Biochemist: What surface of the target does this nanobody cover?

Structural biologist: It lies across a strand and the neighboring loops and helices of a PTS EIIA type-4 domain-containing protein from Bacteria candidate phyla, a patch with both hydrophobic and charged side chains. All structures and effects on binding here are computed predictions, not measurements.

Biochemist: Here are the sequences, each numbered sequentially rather than by an antibody scheme.

Target: MIYGIFTGHSNFALNAVESVEKIIGVQDNYSIVSNKELSSEDIFKTFQDILTENVKELHVFIFIDFYGSSISLPSMRIKQMYDSKVTLVFGYNMPMLLDFFIHRDKKNPLELQSKLIEVGRMGIR

Starting nanobody: QLQLVESGGGLVQAGGSMRLSCAASRNIIGYYRGWHRQAPGKQRELVAKILVDRTDYADSVKGRFTISRDNTKNTVYLQMNSLKVEDTAVYYCAAWFDSIEDAIWGQGTQVTVSS

Predicted complex (target, then binder):
């Protein structure tokens, strides 16, 4: 099972995941994190707590609303610290999130990452 | 849909202790979580809130109340010690992501402190 952390500004991540759940039903093994009122260190601590408290041996995908946002640096720090356990995805969209929840049990992290990127790009026309 | 259910309220004598629980229907790790209370004829007021491990308390409850969380059970707690008659209120659990104005609220649990 692959765990998902969905991040963004304001309600972006929350609304995206809730939209996915409206289409394919309620999902588990994910968390939603906003950058509101959180410093870079607060966001790093939140990711670290999720990785150490709520997931045991699960691989974690962190979805960041866009590259270069205030969430990017703490995400890269987490990737560097937990390298093989973490995959970062920047600039997610609805096709990508749908594919993640449908296929995360059937693919290893590298295969899933490659597929998500392809699906996300193909979802833009 | 996220739902919150409070439990643990009731009648307690002044000086006593009580623990409130709030169970969420899904994980709310990245959410603000808090307890508010509303006494008869008064406005709803924040009692305590937690984000990650940062806690904040109303002045009237500091040193007596403790907010905590158990993310594996999707539950937030309010431990209330040294209860006073003025702590009598309906206690509401709240969770919000971006703004308290968009918070999800529980149905509330009555806490009554008798002298």
């Amino acid at each position: 099972m692959i765990y998902g952390i969905f991040t963004g500004h304001s309600n972006f991540a929350l609304n995206a995941v809730e939209s996915v759940e409206k289409i394919i039903g309620v999902q588990d093994n994910y968390s939603i994190v906003s950058n509101k009122e959180l410093s870079s260190e607060d966001i790093f601590k939140t990711f670290q707590d999720i990785l150490t408290e709520n997931v045991k041996e699960l691989h974690v995908f962190i979805f960041i609303d866009f590259y270069g946002s205030s969430i990017s640096l703490p995400s890269m720090r987490i990737k560097q610290m937990y390298d093989s356990k973490v995959t970062l995805v920047f600039g997610y969209n609805m096709p990508m999130l749908l594919d993640f929840f449908i296929h995360r049990d059937k693919k290893n992290p590298l295969e899933l990452q490659s597929k998500l990127i392809e699906v996300g790009r193909m979802g833009i026309r | 849909q996220l739902q919150l259910v409070e439990s643990g309220g009731g009648l307690v004598q002044a000086g006593g202790s009580m623990r409130l629980s709030c169970a969420a229907s899904r994980n709310i790790i990245g959410y603000y979580r808090g307890w508010h209370r509303q006494a008869p004829g008064k406005q709803r007021e924040l009692v305590a809130k937690i984000l990650v491990d940062r806690t904040d308390y109303a002045d009237s409850v500091k040193g007596r109340f403790t907010i905590s969380r158990d993310n594996t059970k999707n539950t937030v707690y309010l431990q209330m010690n040294s209860l006073k008659v003025e702590d009598t209120a309906v206690y509401y659990c709240a969770a919000w992501f971006d703004s308290i104005e968009d918070a999800i609220w529980g149905q509330g649990t009555q806490v009554t402190v008798s002298s």

Each mutant is compared with the parent sequence, meaning the best design so far. What does D98→H do in the binder's CDR3?

Structural biologist: Computed binding goes down sharply. D98 rests against target N11 and makes a backbone hydrogen bond to target K36, whereas the mutant cannot be placed reliably. An acidic side chain may suit the neighborhood of that lysine better than histidine does.

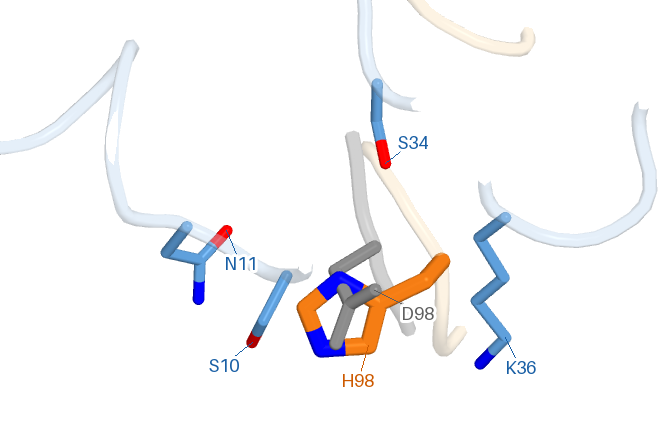
D98→H laid onto the parent's pose near target N11 and K36, with the old side chain gray, the new one orange and target residues blue. Throughout, dashed lines are the polar contacts of just the one model drawn; a bond that most other predictions lack is treated as absent in the text.

Biochemist: And F97→W, next door?

Structural biologist: It is predicted to bind more weakly. F97 lies against target L14, I32, V33 and S34, and with tryptophan no dependable pose emerges. The larger ring may be hard to accommodate there.

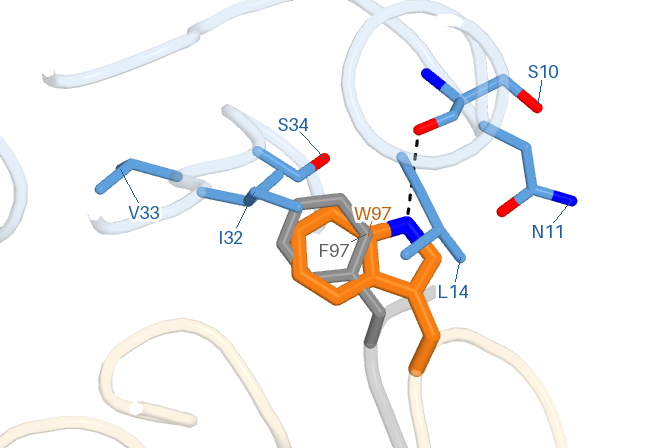
F97→W with target L14, I32, V33 and S34.

Biochemist: What about S99→G in the same loop?

Structural biologist: Predicted affinity decreases. S99 has no persistent contact with the target, so contacts do not explain why the mutant's placement becomes uncertain. Glycine might make the loop too flexible.

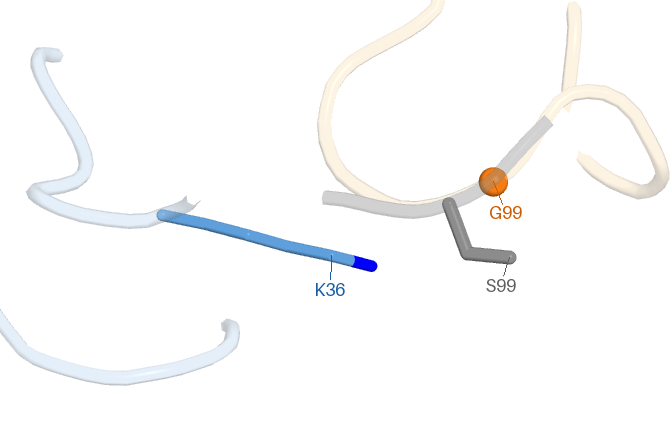
S99→G near target K36.

Biochemist: How does R26→K/V52→L fare, with replacements in CDR1 and CDR2?

Structural biologist: Computed binding goes up substantially, and this becomes the parent sequence. R26 only grazes target Y30, while K26 hydrogen-bonds to it, lies along target L14 and E18, and forms a salt bridge with E21. V52 just brushes target K45 and T46, while L52 settles against target L38 and D42.

The pose also shifts. Binder L2 gains a backbone hydrogen bond to target E18, and binder N27 meets target S31 and pairs its backbone with that of target I32. Binder Y32 loses its hydrogen bond to target E37, and binder F97 leaves target L14 and I32. Lysine seems suited to the acidic helix and leucine to its hydrophobic neighbor, but neither can be credited alone.

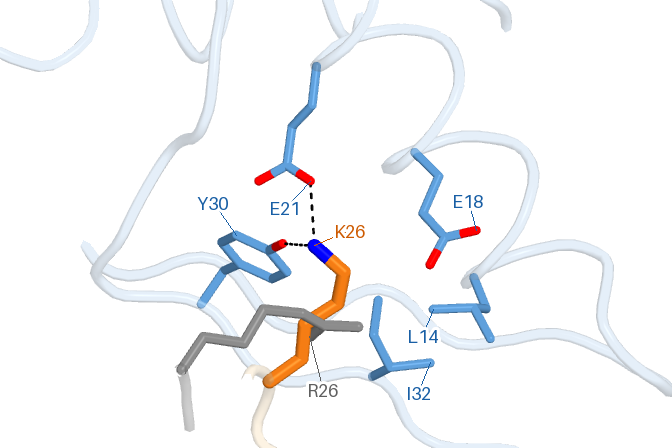
R26→K among target L14, E18, E21 and Y30.

Biochemist: On that background, what happens with I28→M/Y32→R in CDR1?

Structural biologist: The calculation strongly disfavors it. In the parent sequence, I28 makes slight contact with target I32, and Y32 leans on target E37. The mutant has no trustworthy pose, even though arginine could in principle pair with glutamate. Either replacement could be responsible.

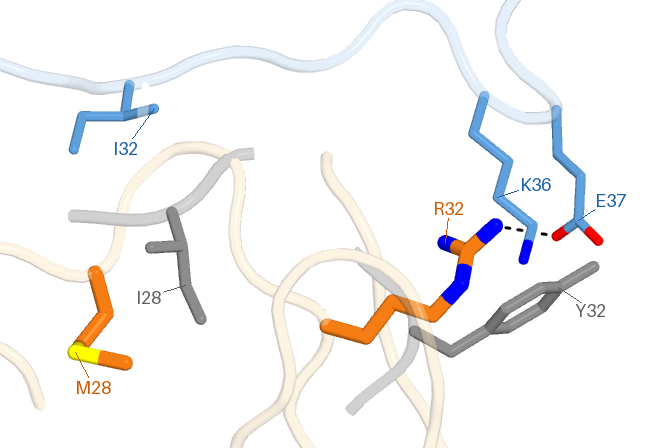
I28→M/Y32→R with target I32, K36 and E37.

Biochemist: And G30→N in the binder?

Structural biologist: This is expected to be a much weaker binder. G30 sits just within reach of target S34 and L38, and with asparagine the complex is no longer well defined. There may be little room for a side chain, or the loop may need a backbone shape that glycine adopts easily.

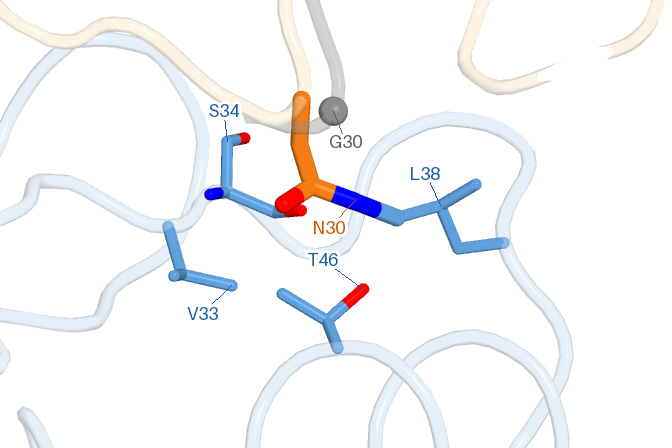
G30→N beside target V33, S34, L38 and T46.

Biochemist: What does I29→R do, also in CDR1?

Structural biologist: Predicted affinity is essentially unchanged, so the parent sequence keeps I29. Isoleucine makes backbone-to-backbone hydrogen bonds with target I32 and S34 and contacts target V33 and T46. Arginine preserves all that, reaches target I50 and adds a salt bridge with E53. The cost of ordering and partly burying a flexible, charged side chain may cancel those additions.

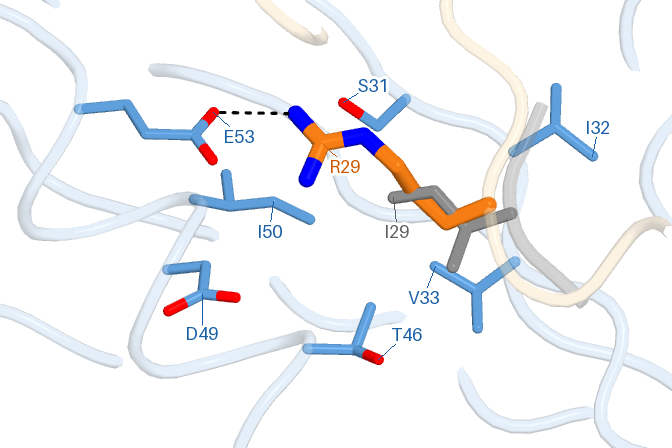
I29→R with target V33, T46, I50 and E53.

Biochemist: How about I29→V?

Structural biologist: Computed binding drops steeply. Valine is only one carbon shorter, yet the mutant finds no convincing pose. Perhaps isoleucine's reach toward target V33 and T46 helps hold the backbone pairing in place.

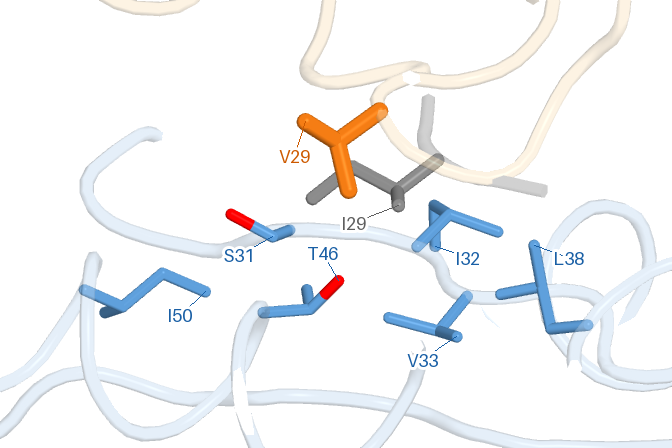
I29→V laid onto the parent's pose, near target I32, V33 and T46.

Biochemist: What is the result for Y32→H/L51→R, in CDR1 and CDR2?

Structural biologist: It is predicted to bind far more weakly. Y32 and L51 both contact target E37, and neither replacement does. H32 has no lasting partner, while R51 stays against target L38 and hydrogen-bonds to S34 and the K36 backbone. Binder R54 loses its hydrogen bond to the target E37 backbone, and binder F97 moves from target N11 to S34 and K36. The new polar contacts apparently fail to make up for the losses around E37, though the replacements cannot be judged separately.

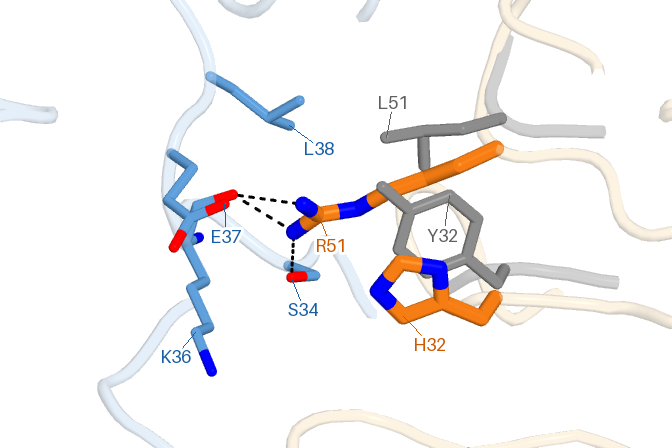
Y32→H/L51→R with target S34, K36, E37 and L38.

Biochemist: And L51→Y by itself?

Structural biologist: Predicted affinity decreases greatly. Leucine touches target E37 and L38, but tyrosine retains only L38, and the pose moves. Binder K26 comes away from target L14 and E18, binder L2 loses its hydrogen bond to E18, and binder D53 approaches the like-charged target D49. New hydrogen bonds, from binder N27 to target Y3 and binder Y32 to target E37, do not seem to compensate.

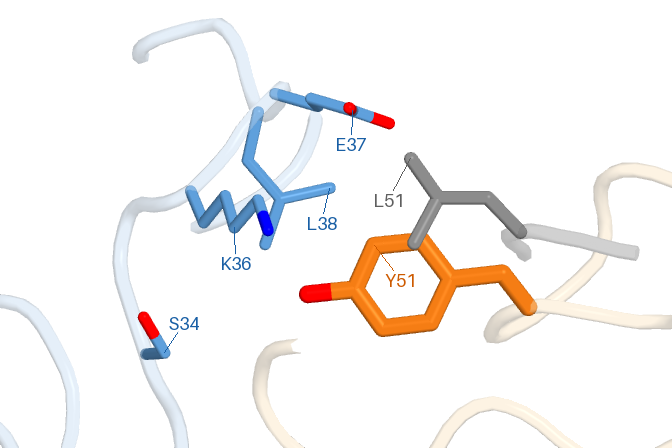
L51→Y beside target S34, K36, E37 and L38.

Biochemist: What about the isomer, L51→I?

Structural biologist: It is heavily disfavored by the calculation. Leucine's fit against target E37 and L38 gives way to an uncertain placement of the whole binder. Since size and hydrophobicity hardly change, the position of the branch probably matters.

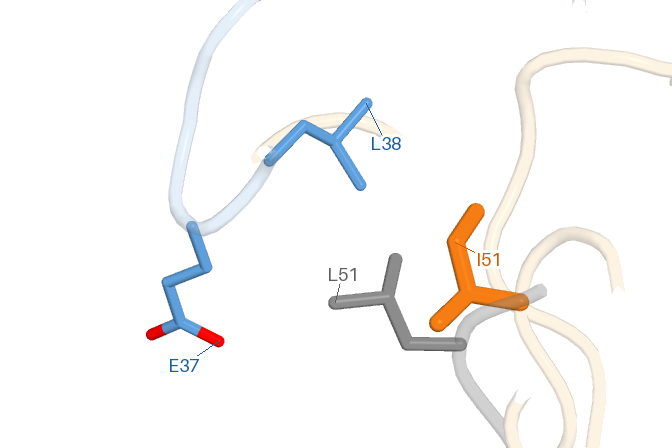
L51→I with target E37 and L38.

Biochemist: Back in CDR1, how does I29→L/Y32→N compare?

Structural biologist: Computed binding goes down by a wide margin. L29 keeps isoleucine's contacts and adds target I50, while N32 scarcely reaches target E37, where tyrosine rests. Binder F97 again trades target N11 for S34 and K36. Every mutant replacing Y32 fares badly, which suggests the ring matters, but each carries another replacement too.

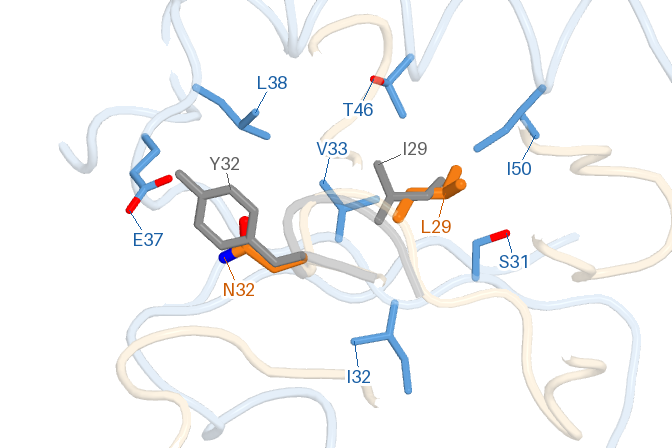
I29→L/Y32→N with target V33, E37, T46 and I50.

Biochemist: What does N27→G do in that loop?

Structural biologist: The mutant is expected to be a weaker binder. Glycine keeps the backbone pairing with target I32 but gives up asparagine's hydrogen bond and close contact with target S31. Binder K26 exchanges its snug fit on target L14 and E18 for a salt bridge with E18, and binder T72 meets target E53. The asparagine side chain likely helps secure CDR1 along the target strand.

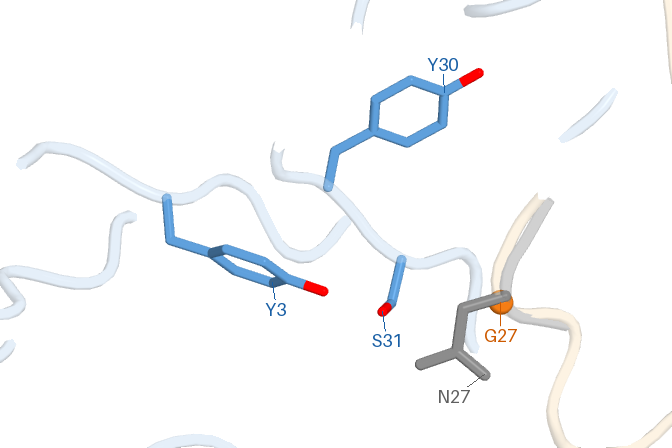
N27→G near target Y3, Y30 and S31.

Biochemist: And I29→T?

Structural biologist: Predicted affinity falls a long way, and no reliable pose remains. Threonine is about valine's size and more polar, so it probably covers target V33 and T46 less well than isoleucine does.

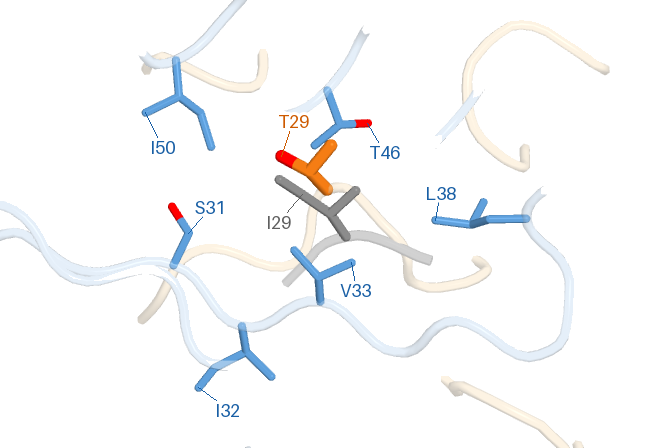
I29→T laid onto the parent's pose, beside target V33, T46 and I50.

Biochemist: How does L51→F behave?

Structural biologist: It is predicted to bind much more weakly. Like tyrosine, phenylalanine keeps target L38, loses E37 and comes with a shifted pose. Binder K26 again leaves target L14 and E18, and binder L2 loses its hydrogen bond, although new contacts appear, including binder L52 with target K45. The resemblance suggests that the ring itself fits poorly here, with or without a hydroxyl.

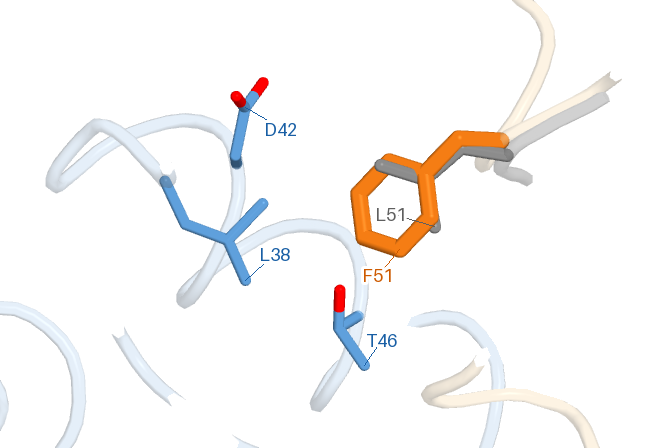
L51→F with the parent laid onto the new pose, near target L38, D42 and T46.

Biochemist: What happens with I29→Y?

Structural biologist: Predicted affinity increases, and Y29 joins K26 and L52 in the parent sequence. Tyrosine keeps the backbone pairing with target I32 and S34 and the contacts with V33 and T46, then extends to target S31 and I50 and hydrogen-bonds to E53. Binder F97 gains target K36, while binder R54 loses its hydrogen bond to the target E37 backbone. Arginine also reaches I50 and E53 without benefit, so the advantage may lie in a rigid, broad ring filling the space between strand and helix.

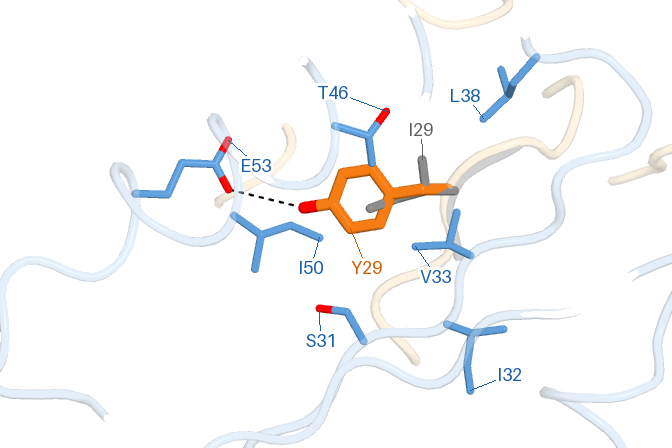
I29→Y among target S31, V33, T46, I50 and E53.

Biochemist: And F97→A in CDR3?

Structural biologist: The calculation favors it, so it is carried forward. F97 now touches target S10, N11 and K36, and alanine keeps only S10. However, binder D98 gains a hydrogen bond and close contact with S10. A small residue may let its neighbor approach the target loop, which would also fit the result for tryptophan, although that comes from the starting pose.

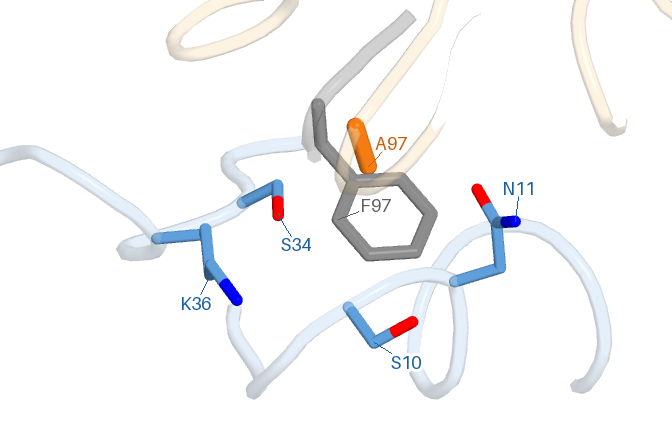
F97→A with target S10, N11, S34 and K36.

Biochemist: Which design ranks highest overall?

Structural biologist: R26→K/I29→Y/V52→L/F97→A. It is predicted to bind far more tightly than the starting nanobody, and its interface is modelled with confidence.

Its sequence is: QLQLVESGGGLVQAGGSMRLSCAASKNIYGYYRGWHRQAPGKQRELVAKILLDRTDYADSVKGRFTISRDNTKNTVYLQMNSLKVEDTAVYYCAAWADSIEDAIWGQGTQVTVSS

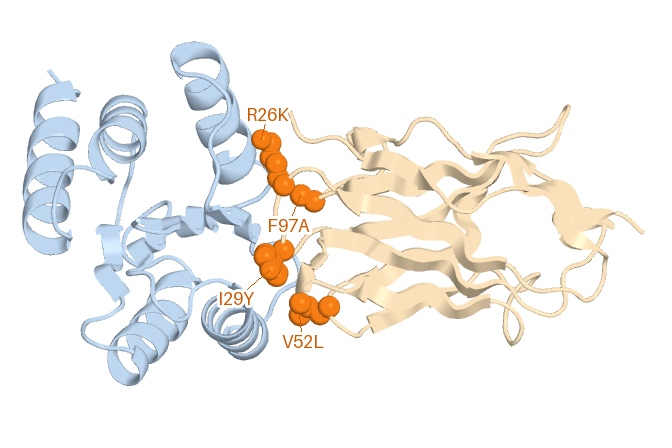
The whole final complex, with the target pale blue, the binder pale orange and side chains that differ from the start as orange spheres.

Biochemist: So what does this target want from a binder?

Structural biologist: The predictions favor a CDR1 that pairs its backbone with the target strand at I32 and S34. Along that loop they prefer asparagine at 27 against target S31, tyrosine at 29 spanning target V33, T46 and I50, and glycine at 30. The Y29 hydrogen bond to target E53 is absent from the final model, so the ring's fit looks like the steadier feature.

On either side, they favor binder K26 against the target's acidic E18 and E21, together with binder L52 against target L38 and D42. Leucine at 51, and probably tyrosine at 32, suit the target loop around E37. In CDR3, they prefer a small residue at 97 and serine at 99, flanking an aspartate that hydrogen-bonds to target S10 and forms a salt bridge with target K36.

They argue against short side chains at binder position 29, aromatic rings or isoleucine at 51, asparagine at 30, glycine at 27 or 99, tryptophan at 97 and histidine at 98. On this surface, a matching shape appears to count for more than an added charge.